# Minibinder design against an Actinoplanes HTH luxR-type domain-containing protein

Target sequence: MTGYNVRERVYVTPAQQEVLRLLAEGDTDQEIAATLGVSKGTVETHIKALRWALTACNRTHVVARGYQEGLLPTDRKVTS

Starting binder: SNVLANFKTSAELDDFIREMLDFVGGVLKRKLAGEPSPDPEADILATANALRAAERIEEERDKLSPSQRRKVEAVIRNARIYLALN

Predicted starting complex, target first:
């Protein structure tokens, strides 16, 4: 490999990380708001911030991008 | 890595840029009008992320339409103003 430089890291605050985790669990904005003790409007703003940090075009893409960037734990256990 | 690879269509990219512009324009307009934010810290943090995303998209300016370039530049300018005021 040649010419690679370290690029800026994805910027995600602790509050944004917690929202990301709850999104990955399938929680609604209202459920996330209740869990974090913040308004639904604040949750909506955090989701926008996550979309922009992860350059994600929608809510589902946020979660996928979160896994790709290592912000979400992967469960690699194989269960059948 | 190419940030534009996250978008399947130019329309998706345009919507993404427009949403950043609308948000940043809104928080800046309200700040300049002296209107309180329900959560100023969340607004600041989202604006910081919009600025970083817009700067990444600007690095790929040769792949943007003139309208997309203009909007991305506006996001950057307005976000920097908003963050400087806070």
């Amino acid at each position: 490999m040649t010419g690679y430089n370290v690029r800026e890291r994805v910027y995600v605050t602790p509050a944004q990380q917690e929202v990301l985790r709850l999104l990955a669990e399938g929680d609604t904005d209202q459920e996330i708001a209740a869990t974090l003790g913040v308004s639904k409007g604040t949750v909506e703003t955090h989701i926008k911030a996550l979309r922009w940090a992860l350059t994600a075009c929608n809510r589902t893409h946020v979660v996928a991008r979160g896994y790709q960037e290592g912000l979400l734990p992967t469960d690699r256990k194989v269960t059948s | 890595s190419n940030v534009l690879a996250n978008f399947k269509t130019s329309a998706e990219l345009d919507d993404f840029i427009r949403e950043m512009l609308d948000f940043v324009g809104g928080v800046l307009k309200r700040k300049l009008a002296g209107e309180p934010s329900p959560d100023p810290e969340a607004d600041i943090l989202a604006t910081a992320n919009a600025l970083r995303a817009a700067e990444r998209i600007e690095e790929e300016r040769d792949k943007l339409s003139p309208s997309q370039r203009r909007k991305v530049e506006a996001v950057i300018r307005n976000a920097r103003i908003y963050l400087a005021l806070n």

All structures here were predicted, and every statement about binding rests on a computed assessment of their interfaces, not on measurement.

## Binder helices and the surface around target Trp52

The first variant combined R18Q, E58Y and K63R, and it ranked higher than the starting design. None of these binder positions, one on helix 1 and two on helix 2, touched the target consistently before or after. Elsewhere, binder Asn6 drew away from target Arg65, and binder Ala46 and Asn49 from target Trp52. The contacts did not explain the predicted gain. All three replacements were kept, and this variant became the incumbent.

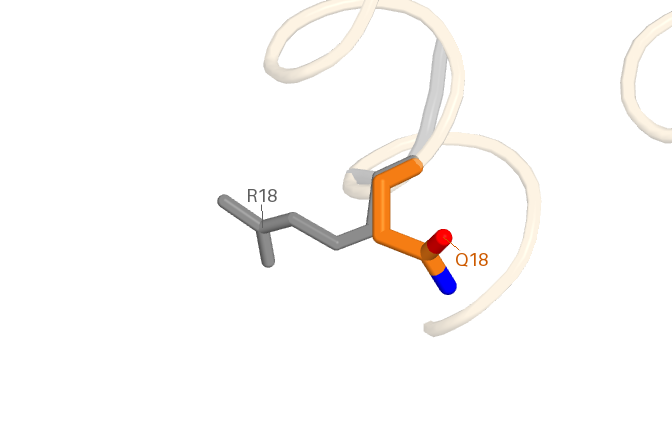
The binder's R18Q site, with no target residue near enough to draw; close-ups show the old side chain in gray, the new one in orange and target residues in blue. Each close-up shows one of several predicted models, with close polar atoms joined by dashes; the discussion ignores those that don't recur across predictions.

Pairing D39S with A53G brought a large predicted loss. Binder Asp39, in the loop before helix 2, had lain against target Thr42 and hydrogen-bonded to it, whereas the shorter serine made no lasting contact. On helix 2, Ala53 had rested on target Trp52, but glycine only grazed that ring and target Thr55. Glycine also tends to destabilize helices, so either replacement could have been costly.

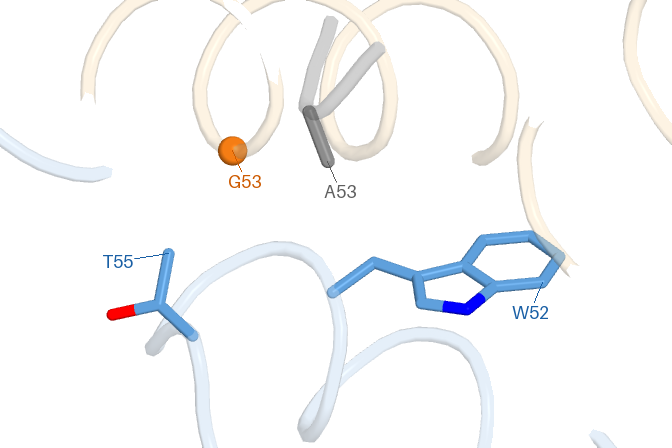
A53G in the binder, beside target Trp52 and Thr55.

With A50V and R52H, both on helix 2, computed binding went down sharply. Valine still met target Trp52, as Ala50 had, and neither arginine nor histidine at binder position 52 engaged the target steadily. The binder nevertheless settled differently, and its Phe23 left target Thr45 and Lys48. A branched valine may have been too bulky to let the helix lie in its former place, although R52H could also have contributed.

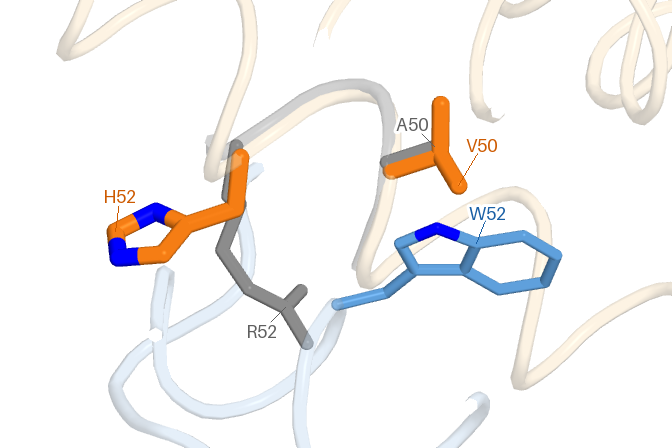
A50V and R52H near target Trp52, with the old binder superimposed on the new pose.

## Binder loops and the nearby turns of helix 2

A variant carrying N6A and D39E ranked far lower than the incumbent. Binder Asn6, in the N-terminal loop, had sat against target Thr55, while Asp39 had held target Thr42. The new complex could not be modelled with confidence, so its contacts were unknown. Glutamate preserved the charge at position 39 but lengthened the side chain, which may have spoiled the hydrogen bond. Trimming Asn6 was an equally possible cause.

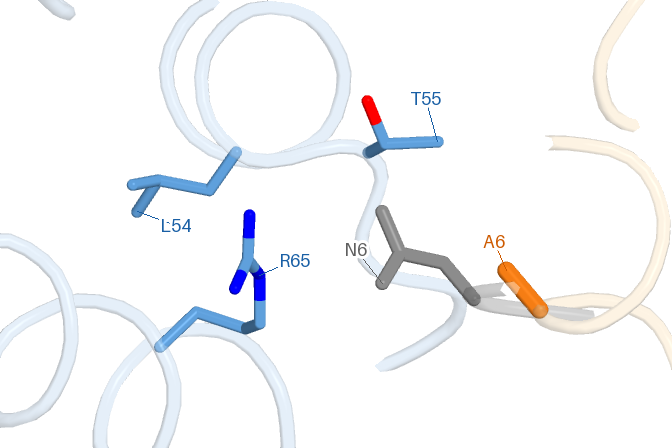
N6A in the binder, with target Leu54, Thr55 and Arg65.

S1Y together with R52G was predicted to weaken binding greatly. Tyrosine at the binder's N-terminus reached target Glu8, where serine had found no regular partner, and binder Arg56 gained a hydrogen bond to the backbone of target Ala53. Binder position 52 remained clear of the target. These added contacts did not account for the result, though a glycine in the middle of helix 2 may have made the helix less stable.

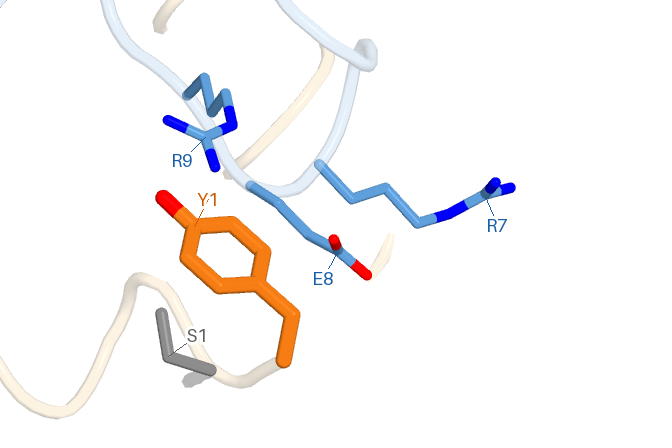
S1Y in the binder, near target Arg7, Glu8 and Arg9.

Another steep predicted loss followed A42D and L45I, early in helix 2. Binder Ala42 had fitted against target Thr45, but aspartate only brushed Thr45 and His46. Isoleucine kept the contact that Leu45 had made with target Thr13. Farther away, binder Phe7 left target Thr55 and binder Phe23 left target Lys48. A charged group probably suited the close approach at position 42 less well than a methyl, but the two replacements were not tested separately.

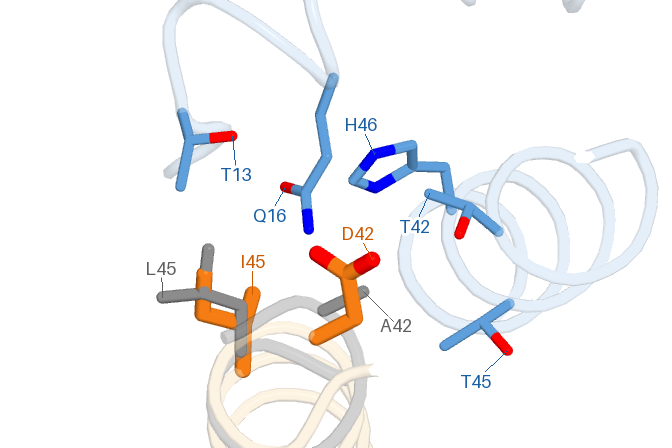
L45I and A42D in the binder, facing target Thr13, Gln16, Thr42, Thr45 and His46.

Computed binding also fell a long way with S1D and A46S. Binder position 1 had no stable partner as either serine or aspartate. On helix 2, Ala46 had nestled against target Ala49, whereas serine merely skimmed target Gln16, Ala49 and Trp52. Binder Phe23 also lost target Thr45 and Lys48. One plausible reading was that a hydroxyl fitted poorly in this largely nonpolar spot.

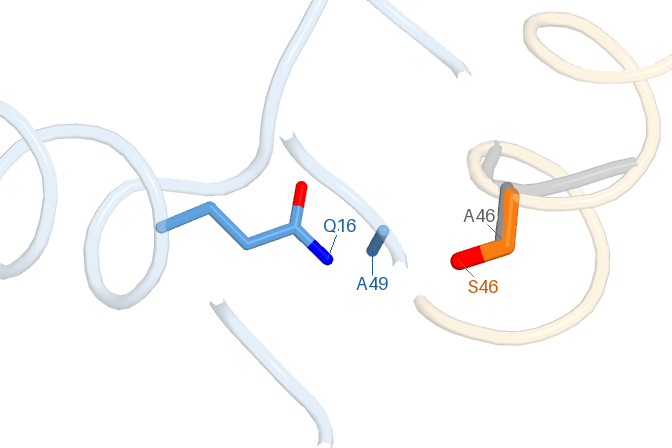
A46S beside target Gln16 and Ala49, with the old binder overlaid on the new pose.

## The middle of helix 2

The combination of E12I, D39A and A50M ranked well below the incumbent, a large predicted loss. Binder position 12, on helix 1, stayed at the fringe of target Cys57. Alanine at 39 gave up the hydrogen bond and packing with target Thr42, and methionine at 50 did not keep the contact with target Trp52. The binder moved on the target, again parting its Phe23 from target Thr45 and Lys48. Losing the loop's anchor and enlarging residue 50 were both plausible causes.

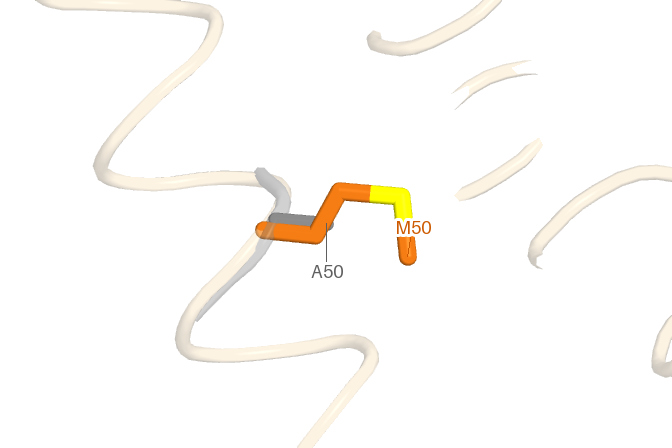
The binder's A50M site, with the old binder placed on the new pose and no target residue close enough to show.

E12D, N49E and A50K were together predicted to weaken binding severely. In the incumbent, binder Glu12 had just reached target Cys57, Asn49 had touched target Ala49 and hydrogen-bonded to its backbone, and Ala50 had lain on target Trp52. The variant gave no reliable binding arrangement. Two long, charged side chains may have been hard to accommodate where helix 2 ran close to nonpolar target residues.

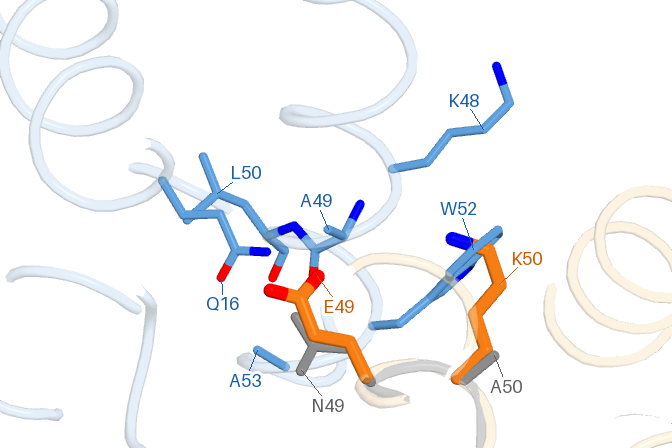
N49E and A50K, with the variant laid over the earlier design's pose, near target Gln16, Lys48, Ala49, Leu50, Trp52 and Ala53.

For E35I and N49A, computed binding went up. Binder position 35, in the loop between helices 1 and 2, stayed off the interface. Alanine at binder position 49 could not make asparagine's hydrogen bond to the backbone of target Ala49, but it still lay against that residue. The bond therefore appeared dispensable, and a small, helix-favoring side chain may have fitted better, though E35I could have shared the credit. Both replacements passed into the new incumbent.

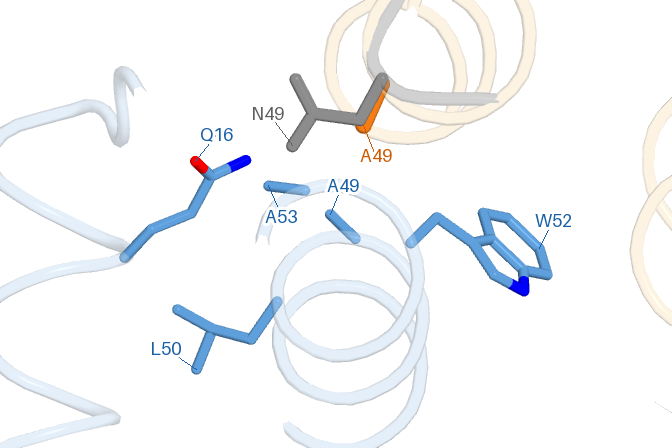
N49A in the binder, among target Gln16, Ala49, Leu50, Trp52 and Ala53.

The variant with V3A and A53L ranked far lower. Shortening Val3 in the binder's N-terminal loop left only a glancing contact with target Thr55. Leucine at binder position 53 still met target Trp52, and binder Phe16 picked up target Cys57. The looser loop contact could have been responsible, as could extra bulk where alanine had already reached the tryptophan.

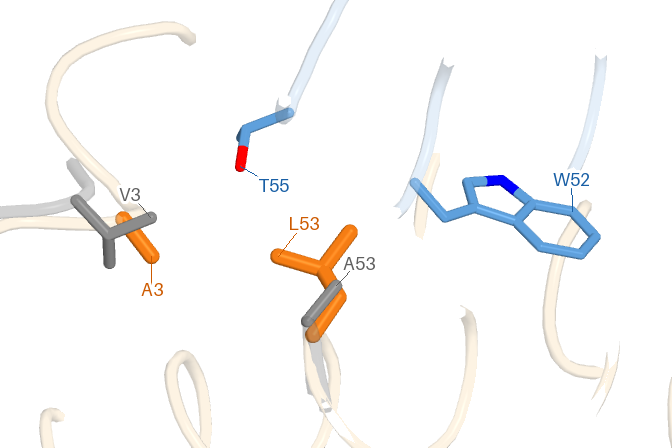
A53L and V3A in the binder, with target Trp52 and Thr55.

M20L with A53V gave a predicted loss, though a smaller one. Both binder positions, on helices 1 and 2 respectively, remained against target Trp52, while binder Val3 slipped off target Thr55. Branched side chains may have altered how the helices sat around the ring. Glycine, leucine and valine at binder position 53 had now all appeared in lower-ranked variants, which suggested that alanine was about the best size, although none had been tried alone.

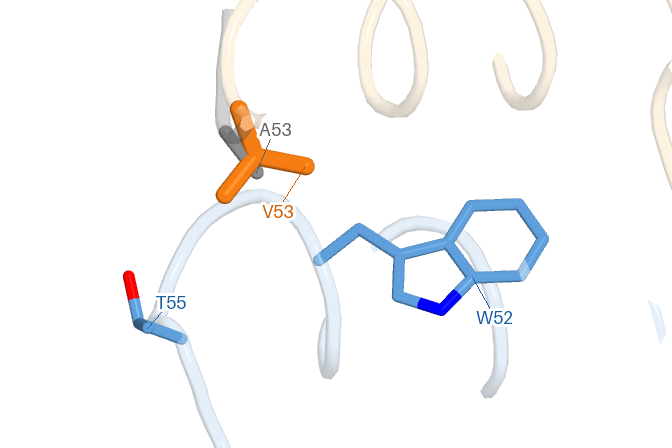
A53V in the binder, next to target Trp52 and Thr55.

## Where helices 1 and 2 meet the target

Combining E19Q, A50N and R52S sent computed binding steeply down. Binder Glu19, on helix 1, had formed a salt bridge with target Arg51, Ala50 had contacted target Trp52, and Arg52 had lightly touched target Tyr11. The variant's position on the target was too uncertain to interpret. Neutral glutamine could not have kept the salt bridge, and asparagine was larger and more polar than Ala50, but the effects could not be separated.

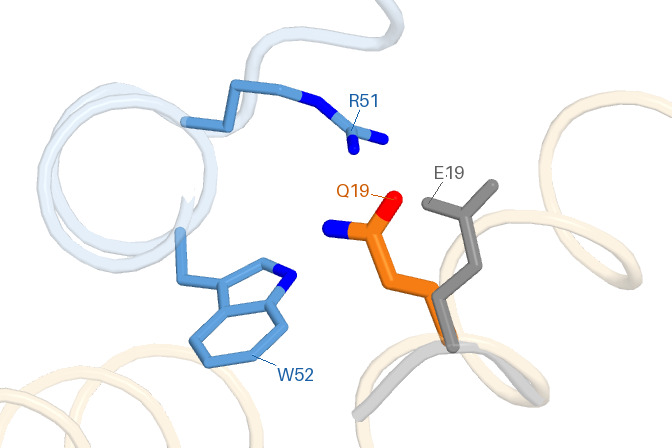
E19Q near target Arg51 and Trp52, with the variant superimposed on the earlier design's pose.

E19D and L45G were predicted to strengthen binding. Aspartate, though shorter than glutamate, kept the salt bridge to target Arg51. Removing the binder's Leu45 side chain ended its contact with target Thr13, and the backbone of Gly45 instead hydrogen-bonded to target Gln16. Binder Phe16 lost touch with target Ala56. Helix 2 may have approached this polar patch more comfortably without the leucine. The variant became the incumbent, carrying both replacements forward.

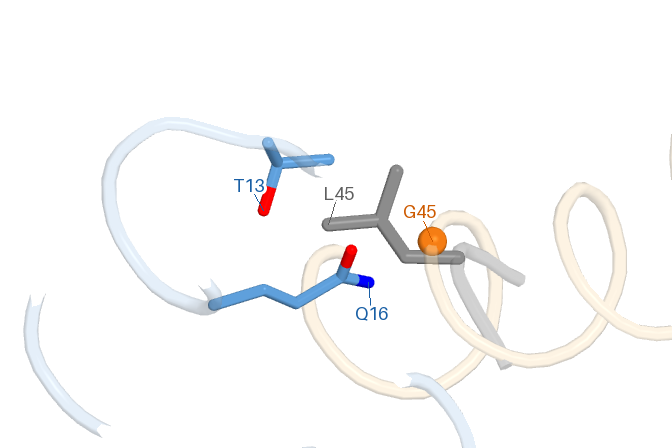
L45G in the binder, facing target Thr13 and Gln16.

D19E with G45N left computed binding about unchanged, and the incumbent stayed. The restored glutamate again paired with target Arg51. Asparagine at binder position 45 lay against target Thr13, without the backbone bond to target Gln16, so that bond did not seem essential. This variant differed from the previous incumbent only by having asparagine in place of Leu45. That suggested the preceding predicted gain had come mainly from removing the leucine, with either acid serving at position 19.

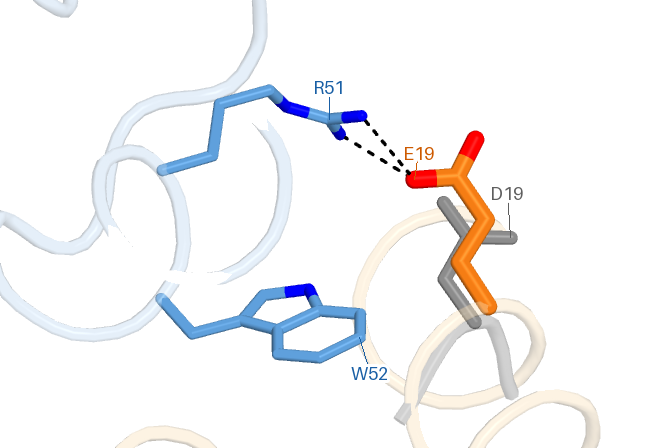
D19E in the binder, beside target Arg51 and Trp52.

A large predicted loss came with F23V and A46I. Binder Phe23, on helix 1, had spanned target Thr45, Lys48 and Trp52, whereas valine reached only Trp52. Isoleucine at binder position 46 extended beyond target Ala49 to touch those same residues, and binder Asp39 no longer lay snugly against target Thr42. Bulk supplied from helix 2 apparently could not stand in for the aromatic ring, and it may itself have crowded the interface.

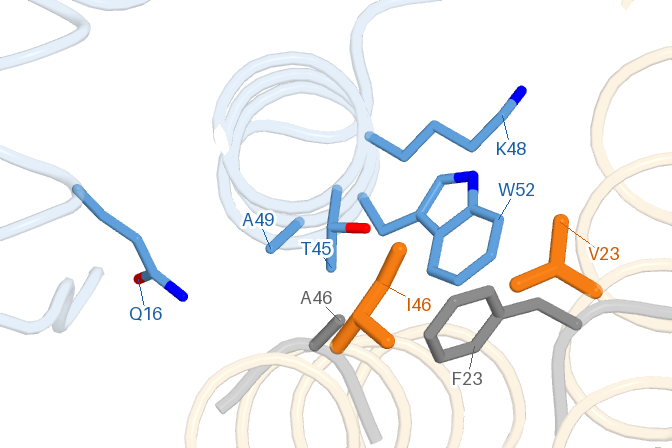
A46I and F23V in the binder, with target Gln16, Thr45, Lys48, Ala49 and Trp52.

## The interface as a whole

The best design carried R18Q, E19D, E35I, L45G, N49A, E58Y and K63R. It ranked far higher than the starting binder, and its interface was predicted with confidence.

Final binder: SNVLANFKTSAELDDFIQDMLDFVGGVLKRKLAGIPSPDPEADIGATAAALRAAERIYEERDRLSPSQRRKVEAVIRNARIYLALN

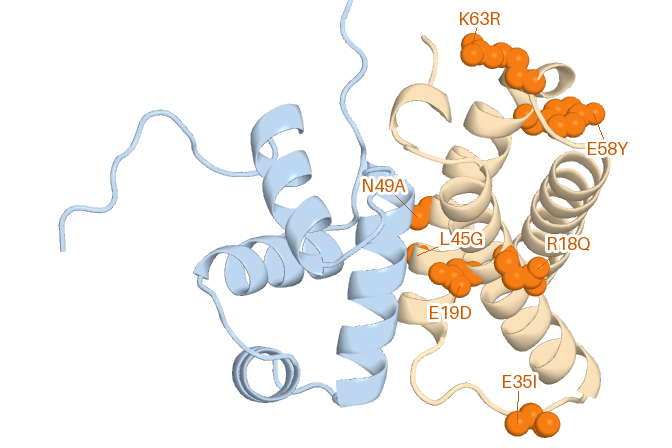
The whole final complex, with the target in pale blue, the binder in pale orange and side chains that differ from the start as orange spheres.

Most replacements were tried in combination, so the preferences at single positions remained inferences. The predictions favored a nonpolar surround for target Trp52, with large side chains from binder helix 1 (Phe16, Met20 and Phe23) and small ones from helix 2 (Ala50 and Ala53). Alanines at binder positions 42, 46 and 49 continued that low-profile face along target Thr45 and Ala49. At binder position 45, near target Thr13 and Gln16, glycine or asparagine was preferred to leucine.

Around this core, the favored designs kept an acid at binder position 19 for target Arg51, and aspartate at 39 for target Thr42. Binder Val3, Asn6 and Phe7 covered target Thr55, with Phe7 and Glu12 also reaching target Cys57.

The predictions argued against enlarging the helix 2 alanines or making them polar, shrinking Phe23, replacing Asp39, and putting glycine at binder position 53. They also favored keeping binder Arg52, since every variant that replaced it ranked far lower even though it hardly touched the target.